# Mutations in a nanobody designed against a Chloroflexota monooxygenase

Target sequence (Chloroflexota monooxygenase, possibly one domain of it): MSDMLLQLNFKYNVTSAEYEGAVSPLADQFAAVPGLRWKIWMINETESEAGGIYLFEDEASLKALLESELAAGVMAHPALSDFSVKTFAVMDALTVVTRGPVG

Starting nanobody (VHH) sequence: QVQLVESGGGLVQAGGSLRLSCAASGRTSSIDAMGWFRQAPGKERDIVAAIIYVYDTTYYADSVKGRFTISRDNAKNTVYLQMNSLKPEDTAVYYCNARLVSLRTLRSIDSWGQGTQVTVSS

The site centred on the target helix spanning E69 to A76 and the following loop, H77 to L80. Nanobody CDR2 and CDR3 lay along the helix, while framework residues F37, I47 and A50 gathered around target P78. All structures and effects on binding came from a structure prediction model, and none was measured.

Each variant was made from, and compared with, the working design, meaning the best design up to that point. Numbering is sequential along each chain and follows no antibody scheme. Target residues are labelled as such; all others belong to the nanobody.

## Variant 1: Y55L+R99K+L106N+R107G

Y55L+R99K+L106N+R107G was predicted to be a large setback. In the starting design, Y55 hydrogen-bonded to the backbone of target E69 and L70, and R99 to that of target M75, H77 and L80. L106 rested on target V85, and R107 grazed target M75. The variant could not be placed reliably on the target, and the loss could not be assigned to any one mutation. The starting design was kept.

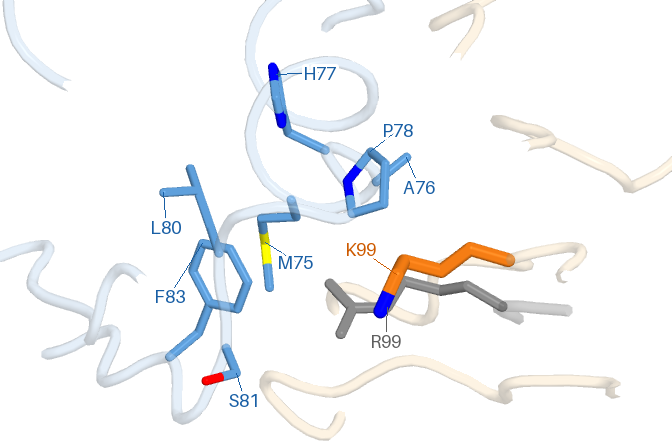
R99K beside target M75, H77 and L80, with the old side chain in gray, the new one in orange and target residues in blue. Throughout, dashed lines are the polar contacts of just the one model drawn; some don't hold up in repeat predictions, and the text doesn't count them.

## Variant 2: I52Y

After I52Y, the nanobody showed a large loss in predicted affinity relative to the working design. I52, in CDR2, had sat against target H77 and P78, whereas the tyrosine variant gave no dependable binding geometry. The aromatic ring was probably too bulky for the space beside this loop, and I52 was retained.

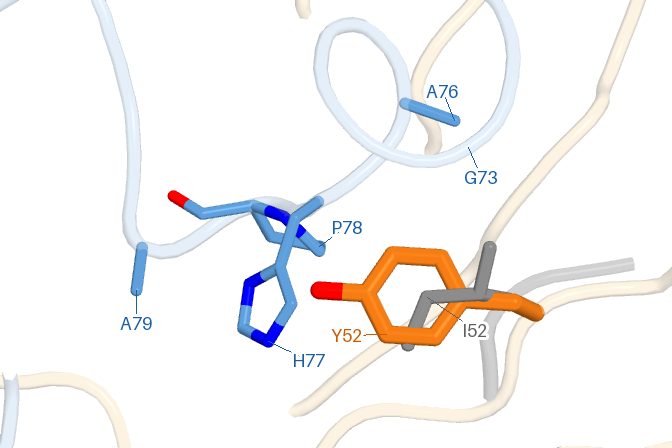
I52Y, overlaid on the earlier design's pose, with target G73, A76, H77 and P78.

## Variant 3: D32N+A33S

According to the structural model, D32N+A33S increased binding to the target. In CDR1, S33 kept the alanine's contacts with target A76 and P78 and added a hydrogen bond to the backbone of target A76. N32, like the aspartate before it, only brushed that residue, and Y55 lost its bond to target E69. A small hydroxyl reaching the end of the helix plausibly explained the gain, although removal of the charge at position 32 may also have contributed. This variant became the working design.

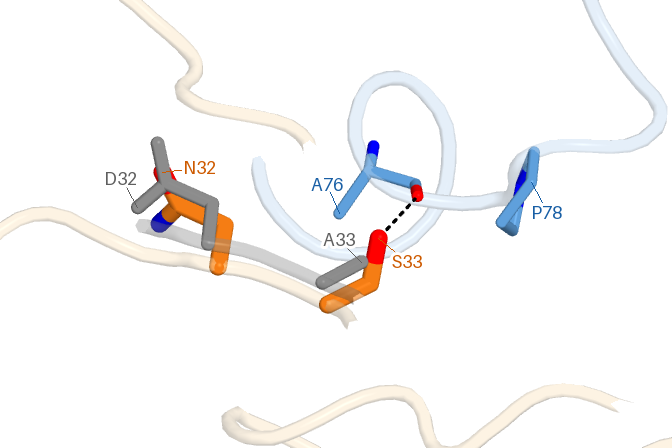
D32N+A33S with target A76 and P78.

## Variant 4: A50M+R99F+L103I+S108W

A50M+R99F+L103I+S108W was a major setback in the prediction and was discarded. A50 had touched target P78, L103 had lain against target E67 and A72, and S108 had skimmed target M75 and F83. No reliable complex emerged. Phenylalanine could not supply the hydrogen bonds of R99, and methionine and tryptophan may have crowded the interface, but these effects were not separated.

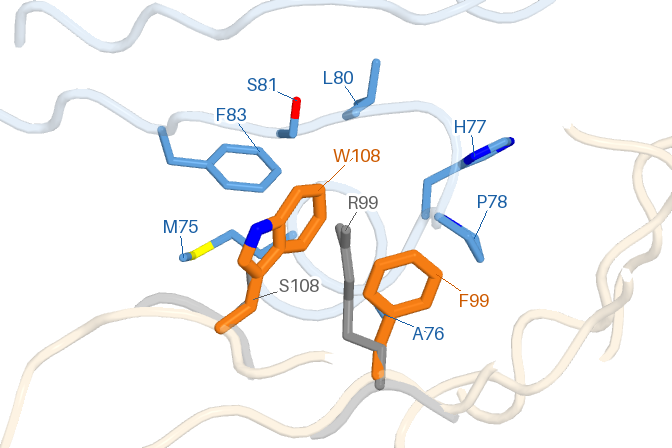
R99F+S108W, overlaid on the earlier design's pose, with target M75, H77, L80 and F83.

## Variant 5: S33N+L103I+L106G+R107N

After S33N+L103I+L106G+R107N, computed affinity fell far below that of the working design, which was kept. The mutations replaced the serine bonded to target A76, reshaped the side chain facing target E67 and A72, and removed the leucine covering target L66 and V85; R107 had made little contact. The variant's placement was uncertain, so crowding at position 33 and lost hydrophobic contact at 106 remained only possible causes.

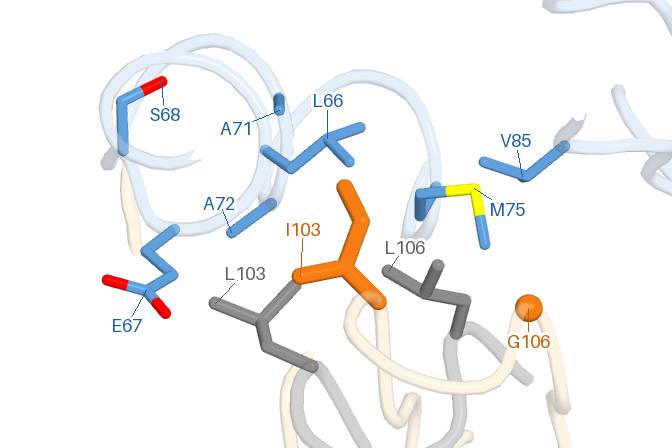
L103I+L106G with target L66, E67, A72 and V85.

## Variant 6: Y55F

In the structural model, Y55F strengthened binding. The CDR2 tyrosine had lain against target L70 and G73 and hydrogen-bonded to the backbone of target L70. Phenylalanine gave up the bond, kept the packing and also reached target L26. This leucine-lined patch appeared to suit a plain aromatic ring, perhaps because burying a hydroxyl cost more than its hydrogen bond returned. Y55F was carried forward.

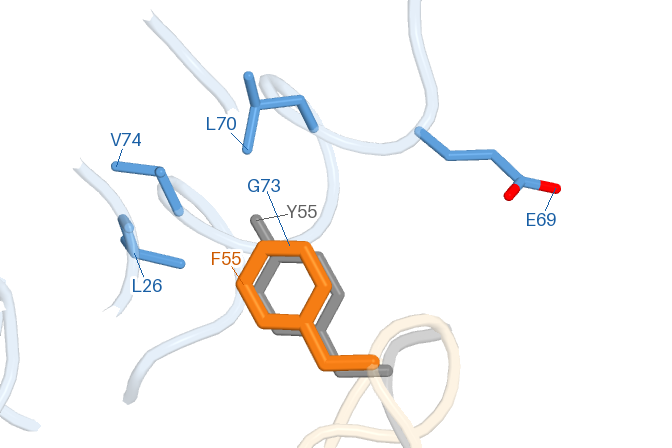
Y55F with target L26, L70 and G73.

## Variant 7: V54R

V54R was predicted to be a severe setback and was not adopted. V54, in CDR2, had touched target E69. Arginine maintained that contact and formed a salt bridge with the glutamate, while I52 lost contact with target A76. These changes did not readily explain so large a loss, although exposed salt bridges often contribute little because both charges are already well solvated.

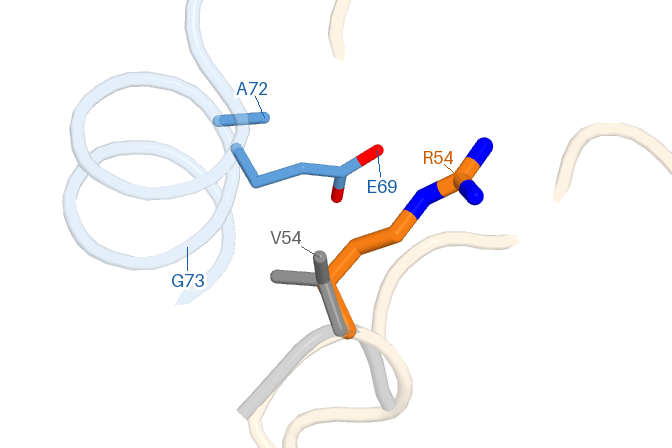
V54R with target E69, A72 and G73.

## Variant 8: R99W

After R99W, the nanobody was expected to bind far more weakly than the working design. R99, in CDR3, had bonded to the backbone of target M75, H77 and L80 while resting on target A76 and P78. With tryptophan, no trustworthy bound arrangement was found. The end of a helix exposes carbonyl oxygens, and arginine's flexible, positively charged side chain probably engaged these in a way that a rigid indole could not. R99 was retained.

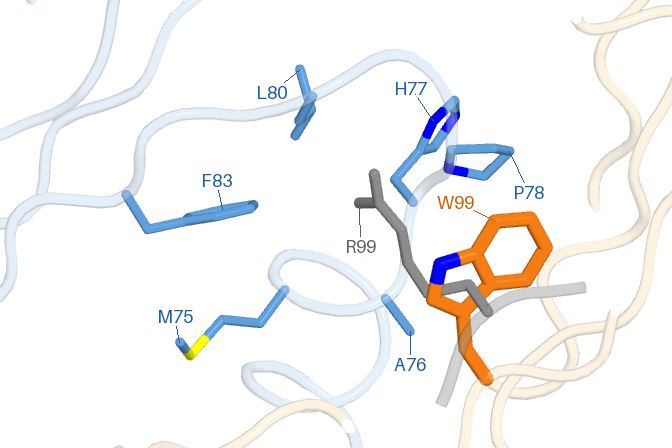
R99W with target M75, H77, P78 and L80.

## Variant 9: I52T

According to the structural model, I52T greatly decreased binding. In the working design, I52 lay against target G73, A76 and H77, but threonine made no persistent contact. Nearby, F55 exchanged its contact with target L26 for one with target E69. Together with I52Y, this suggested a need for a medium-sized hydrophobic side chain, threonine being too short and polar. The isoleucine stayed.

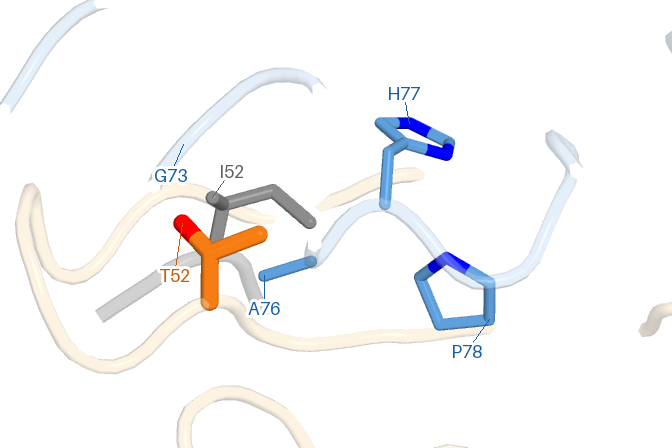
I52T with target G73, A76 and H77.

## Variant 10: S33I

S33I was likely a large setback, judging from the prediction. S33 had both touched target A76 and bonded to its backbone, and the isoleucine variant had no well-defined position on the target. Because alanine had been accommodated here without a hydroxyl, the branched bulk of isoleucine was probably at fault as well as the missing bond. S33 was kept.

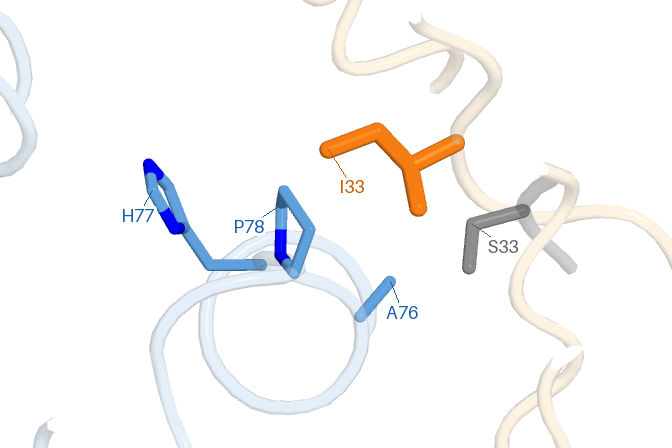
S33I with target A76, H77 and P78.

## Variant 11: I52Y+F55L+N97Y+V101R

After I52Y+F55L+N97Y+V101R, predicted affinity dropped steeply, and the working design was unchanged. I52 and F55 had formed much of the CDR2 contact with the target helix, V101 had rested on target M75 and A76, and N97 had grazed target P78. The new contacts could not be established. I52Y had been highly unfavorable alone and may have sufficed, so little could be inferred about the other mutations.

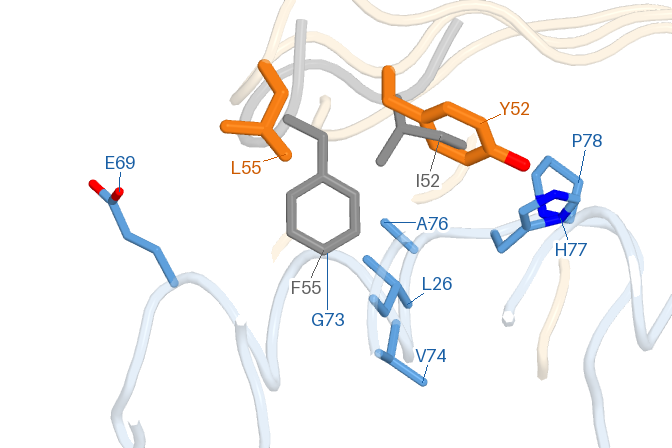
I52Y+F55L, overlaid on the earlier design's pose, with target L26, G73, A76 and H77.

## Variant 12: N97R

The structural model indicated that N97R decreased binding. At the base of CDR3, arginine pressed against target P78, which asparagine had hardly reached, and I52 and Y59 also gained contact with that proline. However, F37 lost target P78, I47 lost target A79, and R45 lost its backbone hydrogen bond to target N13. The longer side chain seemed to displace the target loop from its seat on the framework, and it was not adopted.

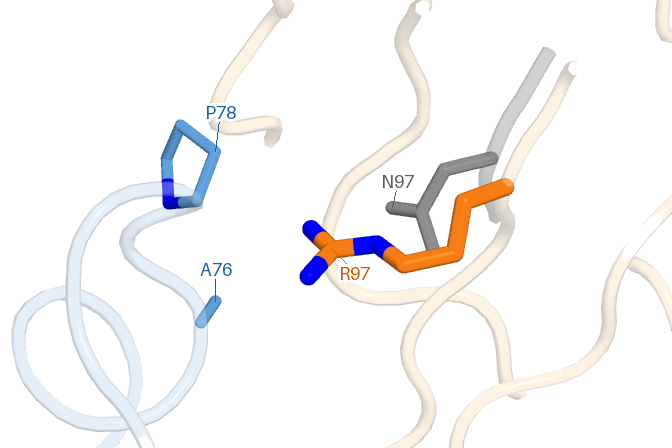
N97R with target A76 and P78.

## Variant 13: N32V+Y59W+V101L+L106W

N32V+Y59W+V101L+L106W was predicted to be roughly neutral. W106 extended beyond the leucine's contact with target V85 to reach target L8, L66, A71 and M75. V32 settled against target A76, and V54 gained target G73. W59 traded target A22 for target E18, and L101 traded target A76 for target A72, while L103 lost target E67 and A72. Gains and losses may have cancelled, and the working design was kept.

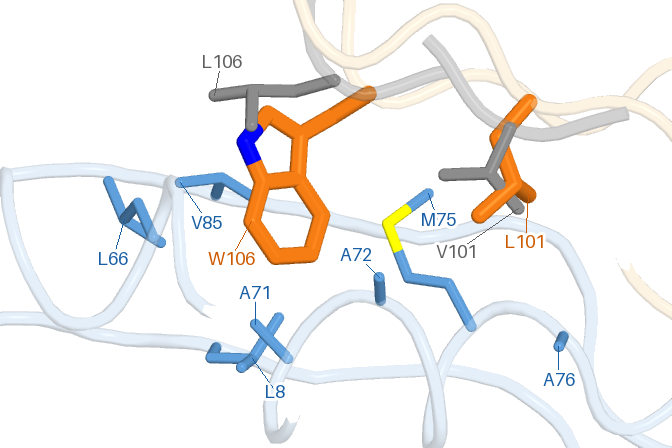
V101L+L106W with target L8, L66, A72, M75 and V85.

## Variant 14: R107K

After R107K, the nanobody showed about the same computed affinity as the working design. Both side chains only brushed target M75, and Y59 lost its contact with target V14. A charge-preserving exchange at this peripheral CDR3 position apparently mattered little, and the variant was set aside.

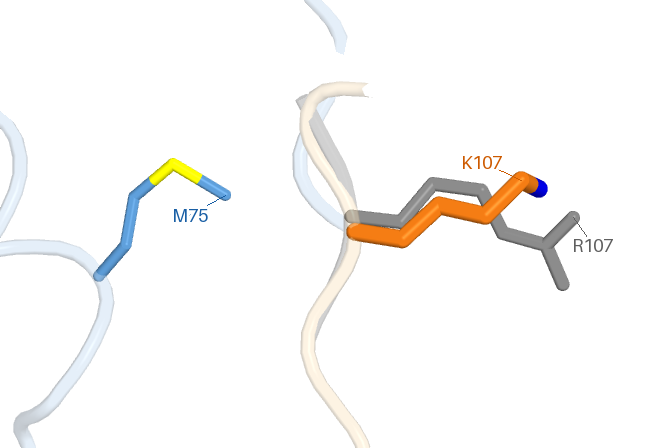
R107K with target M75.

## Variant 15: S30L+L106F+R107K+S108T

According to the structural model, S30L+L106F+R107K+S108T increased binding. F106 kept the leucine's contact with target V85 and added target L66 and M75, while T108 settled onto target F83, which serine had only skimmed. Position 30 stayed clear of the target, and position 107 remained marginal. Elsewhere, F55 gained target V74, L103 gained target A71, and R45 lost its backbone bond to target N13.

Fuller coverage of the hydrophobic patch by F106 and T108 was the most plausible explanation, particularly as R107K had been neutral alone, but neither was tested separately. All four mutations entered the working design.

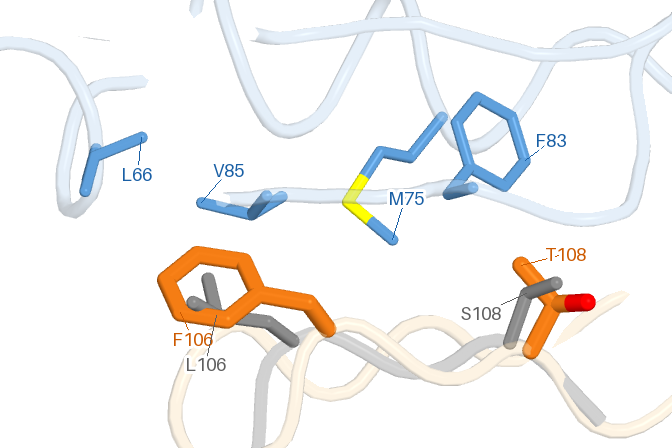
L106F+S108T with target L66, M75, F83 and V85.

## Variant 16: S33Y+R99Y+S102I+F106Y

S33Y+R99Y+S102I+F106Y was computed to be a major setback and was discarded. Tyrosines replaced S33 and R99, both bonded to the target backbone around the helix end, as well as F106 on the hydrophobic patch; S102 had scarcely met target M75. No credible complex was obtained. The result was consistent with the poor tolerance of S33I and R99W, although individual contributions were unresolved.

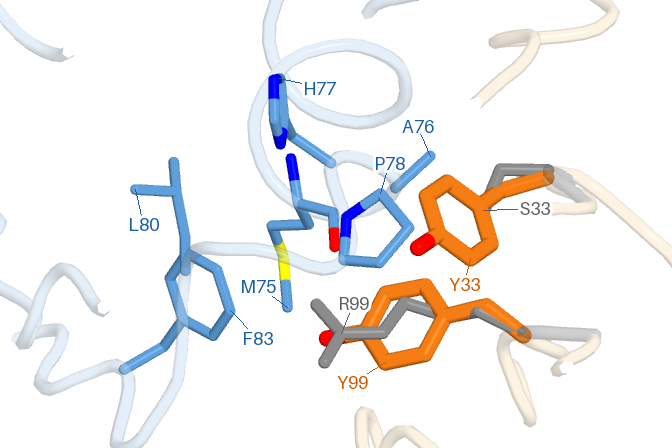
S33Y+R99Y, overlaid on the earlier design's pose, with target M75, A76, H77 and L80.

## Variant 17: I52T+T108G

After I52T+T108G, modelled affinity was far lower than that of the working design, which was retained. I52 had contacted target G73, A76 and H77, and T108 had contacted target F83. With both side chains cut back, the nanobody could not be positioned with confidence. I52T alone had already caused a large predicted loss, leaving the cost of T108G unknown.

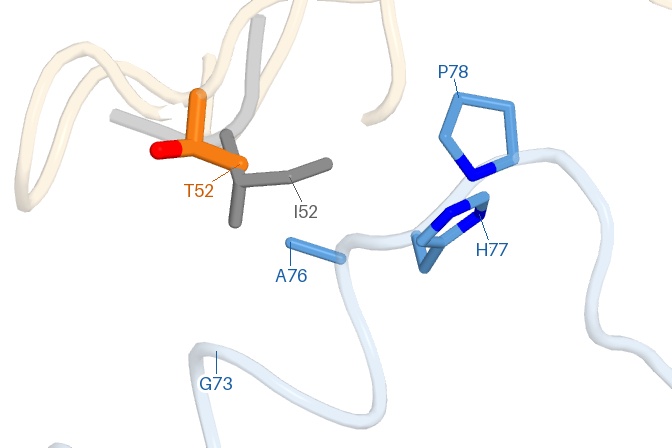
I52T, overlaid on the earlier design's pose, with target G73, A76 and H77.

## Variant 18: S33A+R99K+F106N+K107Q

In the structural model, S33A+R99K+F106N+K107Q sharply weakened binding. A33 and K99 lost their predecessors' hydrogen bonds and only grazed target A76. N106 bonded to the backbone of target F83 but gave up target L66, M75 and V85, and Q107 remained peripheral. Contacts around the target loop also shifted, with F37 losing target P78 and I47 losing target A79. The behaviour of lysine suggested that charge alone could not replace R99, though the other mutations confounded the comparison. None was carried forward.

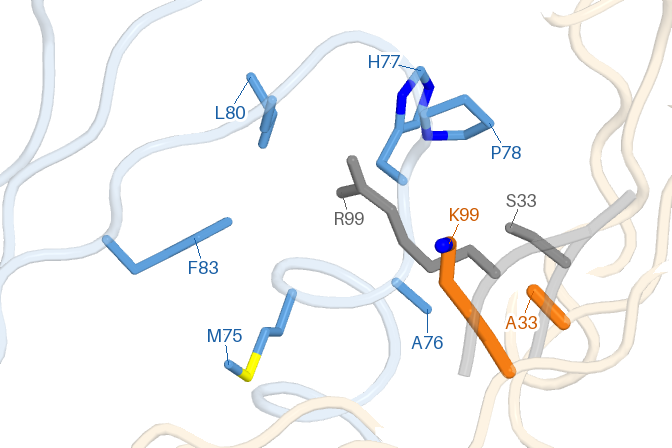
S33A+R99K with target M75, A76, H77 and L80.

## Variant 19: F55Y+R99A+F106W+T108R

F55Y+R99A+F106W+T108R was predicted to be a large setback. A99 lost the bonds to the backbone of target M75, H77 and L80, and R108 took up the same partners. Y55 bonded to the backbone of target L70 and V74, W106 added target L8 and A71, and I52 lost target A76. So well-connected an interface did not by itself explain the result. Possibly an arginine arriving from position 108 was a poor substitute for R99, and restoring the hydroxyl at 55 undid an earlier gain. The working design was kept.

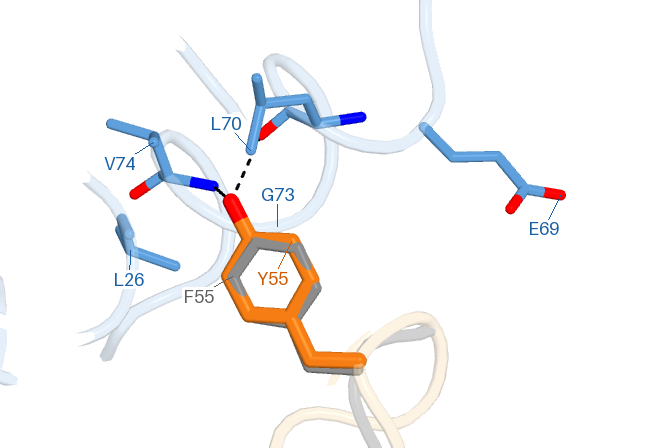
F55Y with target L26, L70, G73 and V74.

## Final design: S30L+D32N+A33S+Y55F+L106F+R107K+S108T

The best design overall was variant 15, which also carried the mutations of variants 3 and 6. Its interface was modelled with confidence, and it was predicted to bind far better than the starting nanobody.

Final sequence: QVQLVESGGGLVQAGGSLRLSCAASGRTSLINSMGWFRQAPGKERDIVAAIIYVFDTTYYADSVKGRFTISRDNAKNTVYLQMNSLKPEDTAVYYCNARLVSLRTFKTIDSWGQGTQVTVSS

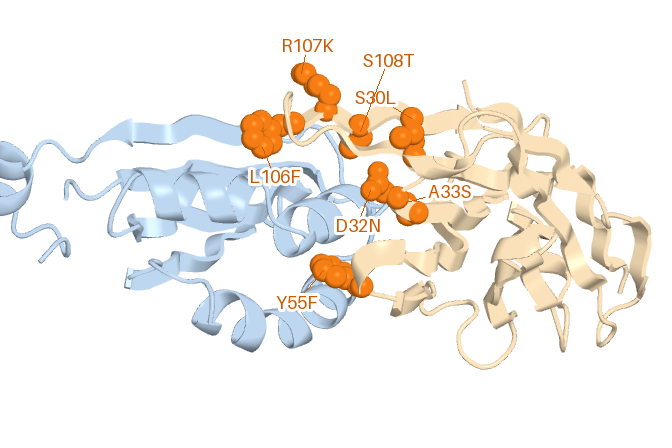
The whole final complex, with the target in pale blue, the nanobody in pale orange and side chains that differ from the start as orange spheres.

## What the predictions favored against this target

Where the target helix turned into the loop, the predictions favored hydrogen-bond donors directed at the backbone: arginine at 99 for target M75, H77 and L80, and a small residue at 33, with serine able to bond to target A76. Beside them, isoleucine at 52 fitted against target G73, A76 and H77, while F37, I47 and A50 cradled target P78.

The surrounding surface favored nonpolar contact. Phenylalanine was preferred to tyrosine at 55, facing target L26, L70 and V74, and V101 and L103 lined the helix. Phenylalanine at 106 and threonine at 108 covered target L66, M75, F83 and V85, although their support came only from a combined variant.

The predictions argued against replacing R99, adding bulk at 33, putting a large aromatic or small polar residue at 52, and introducing arginine at 54 or 97. A new salt bridge or broader contact did not ensure better predicted binding, and the favored designs added contacts while leaving I52, R99 and the framework seat for target P78 in place.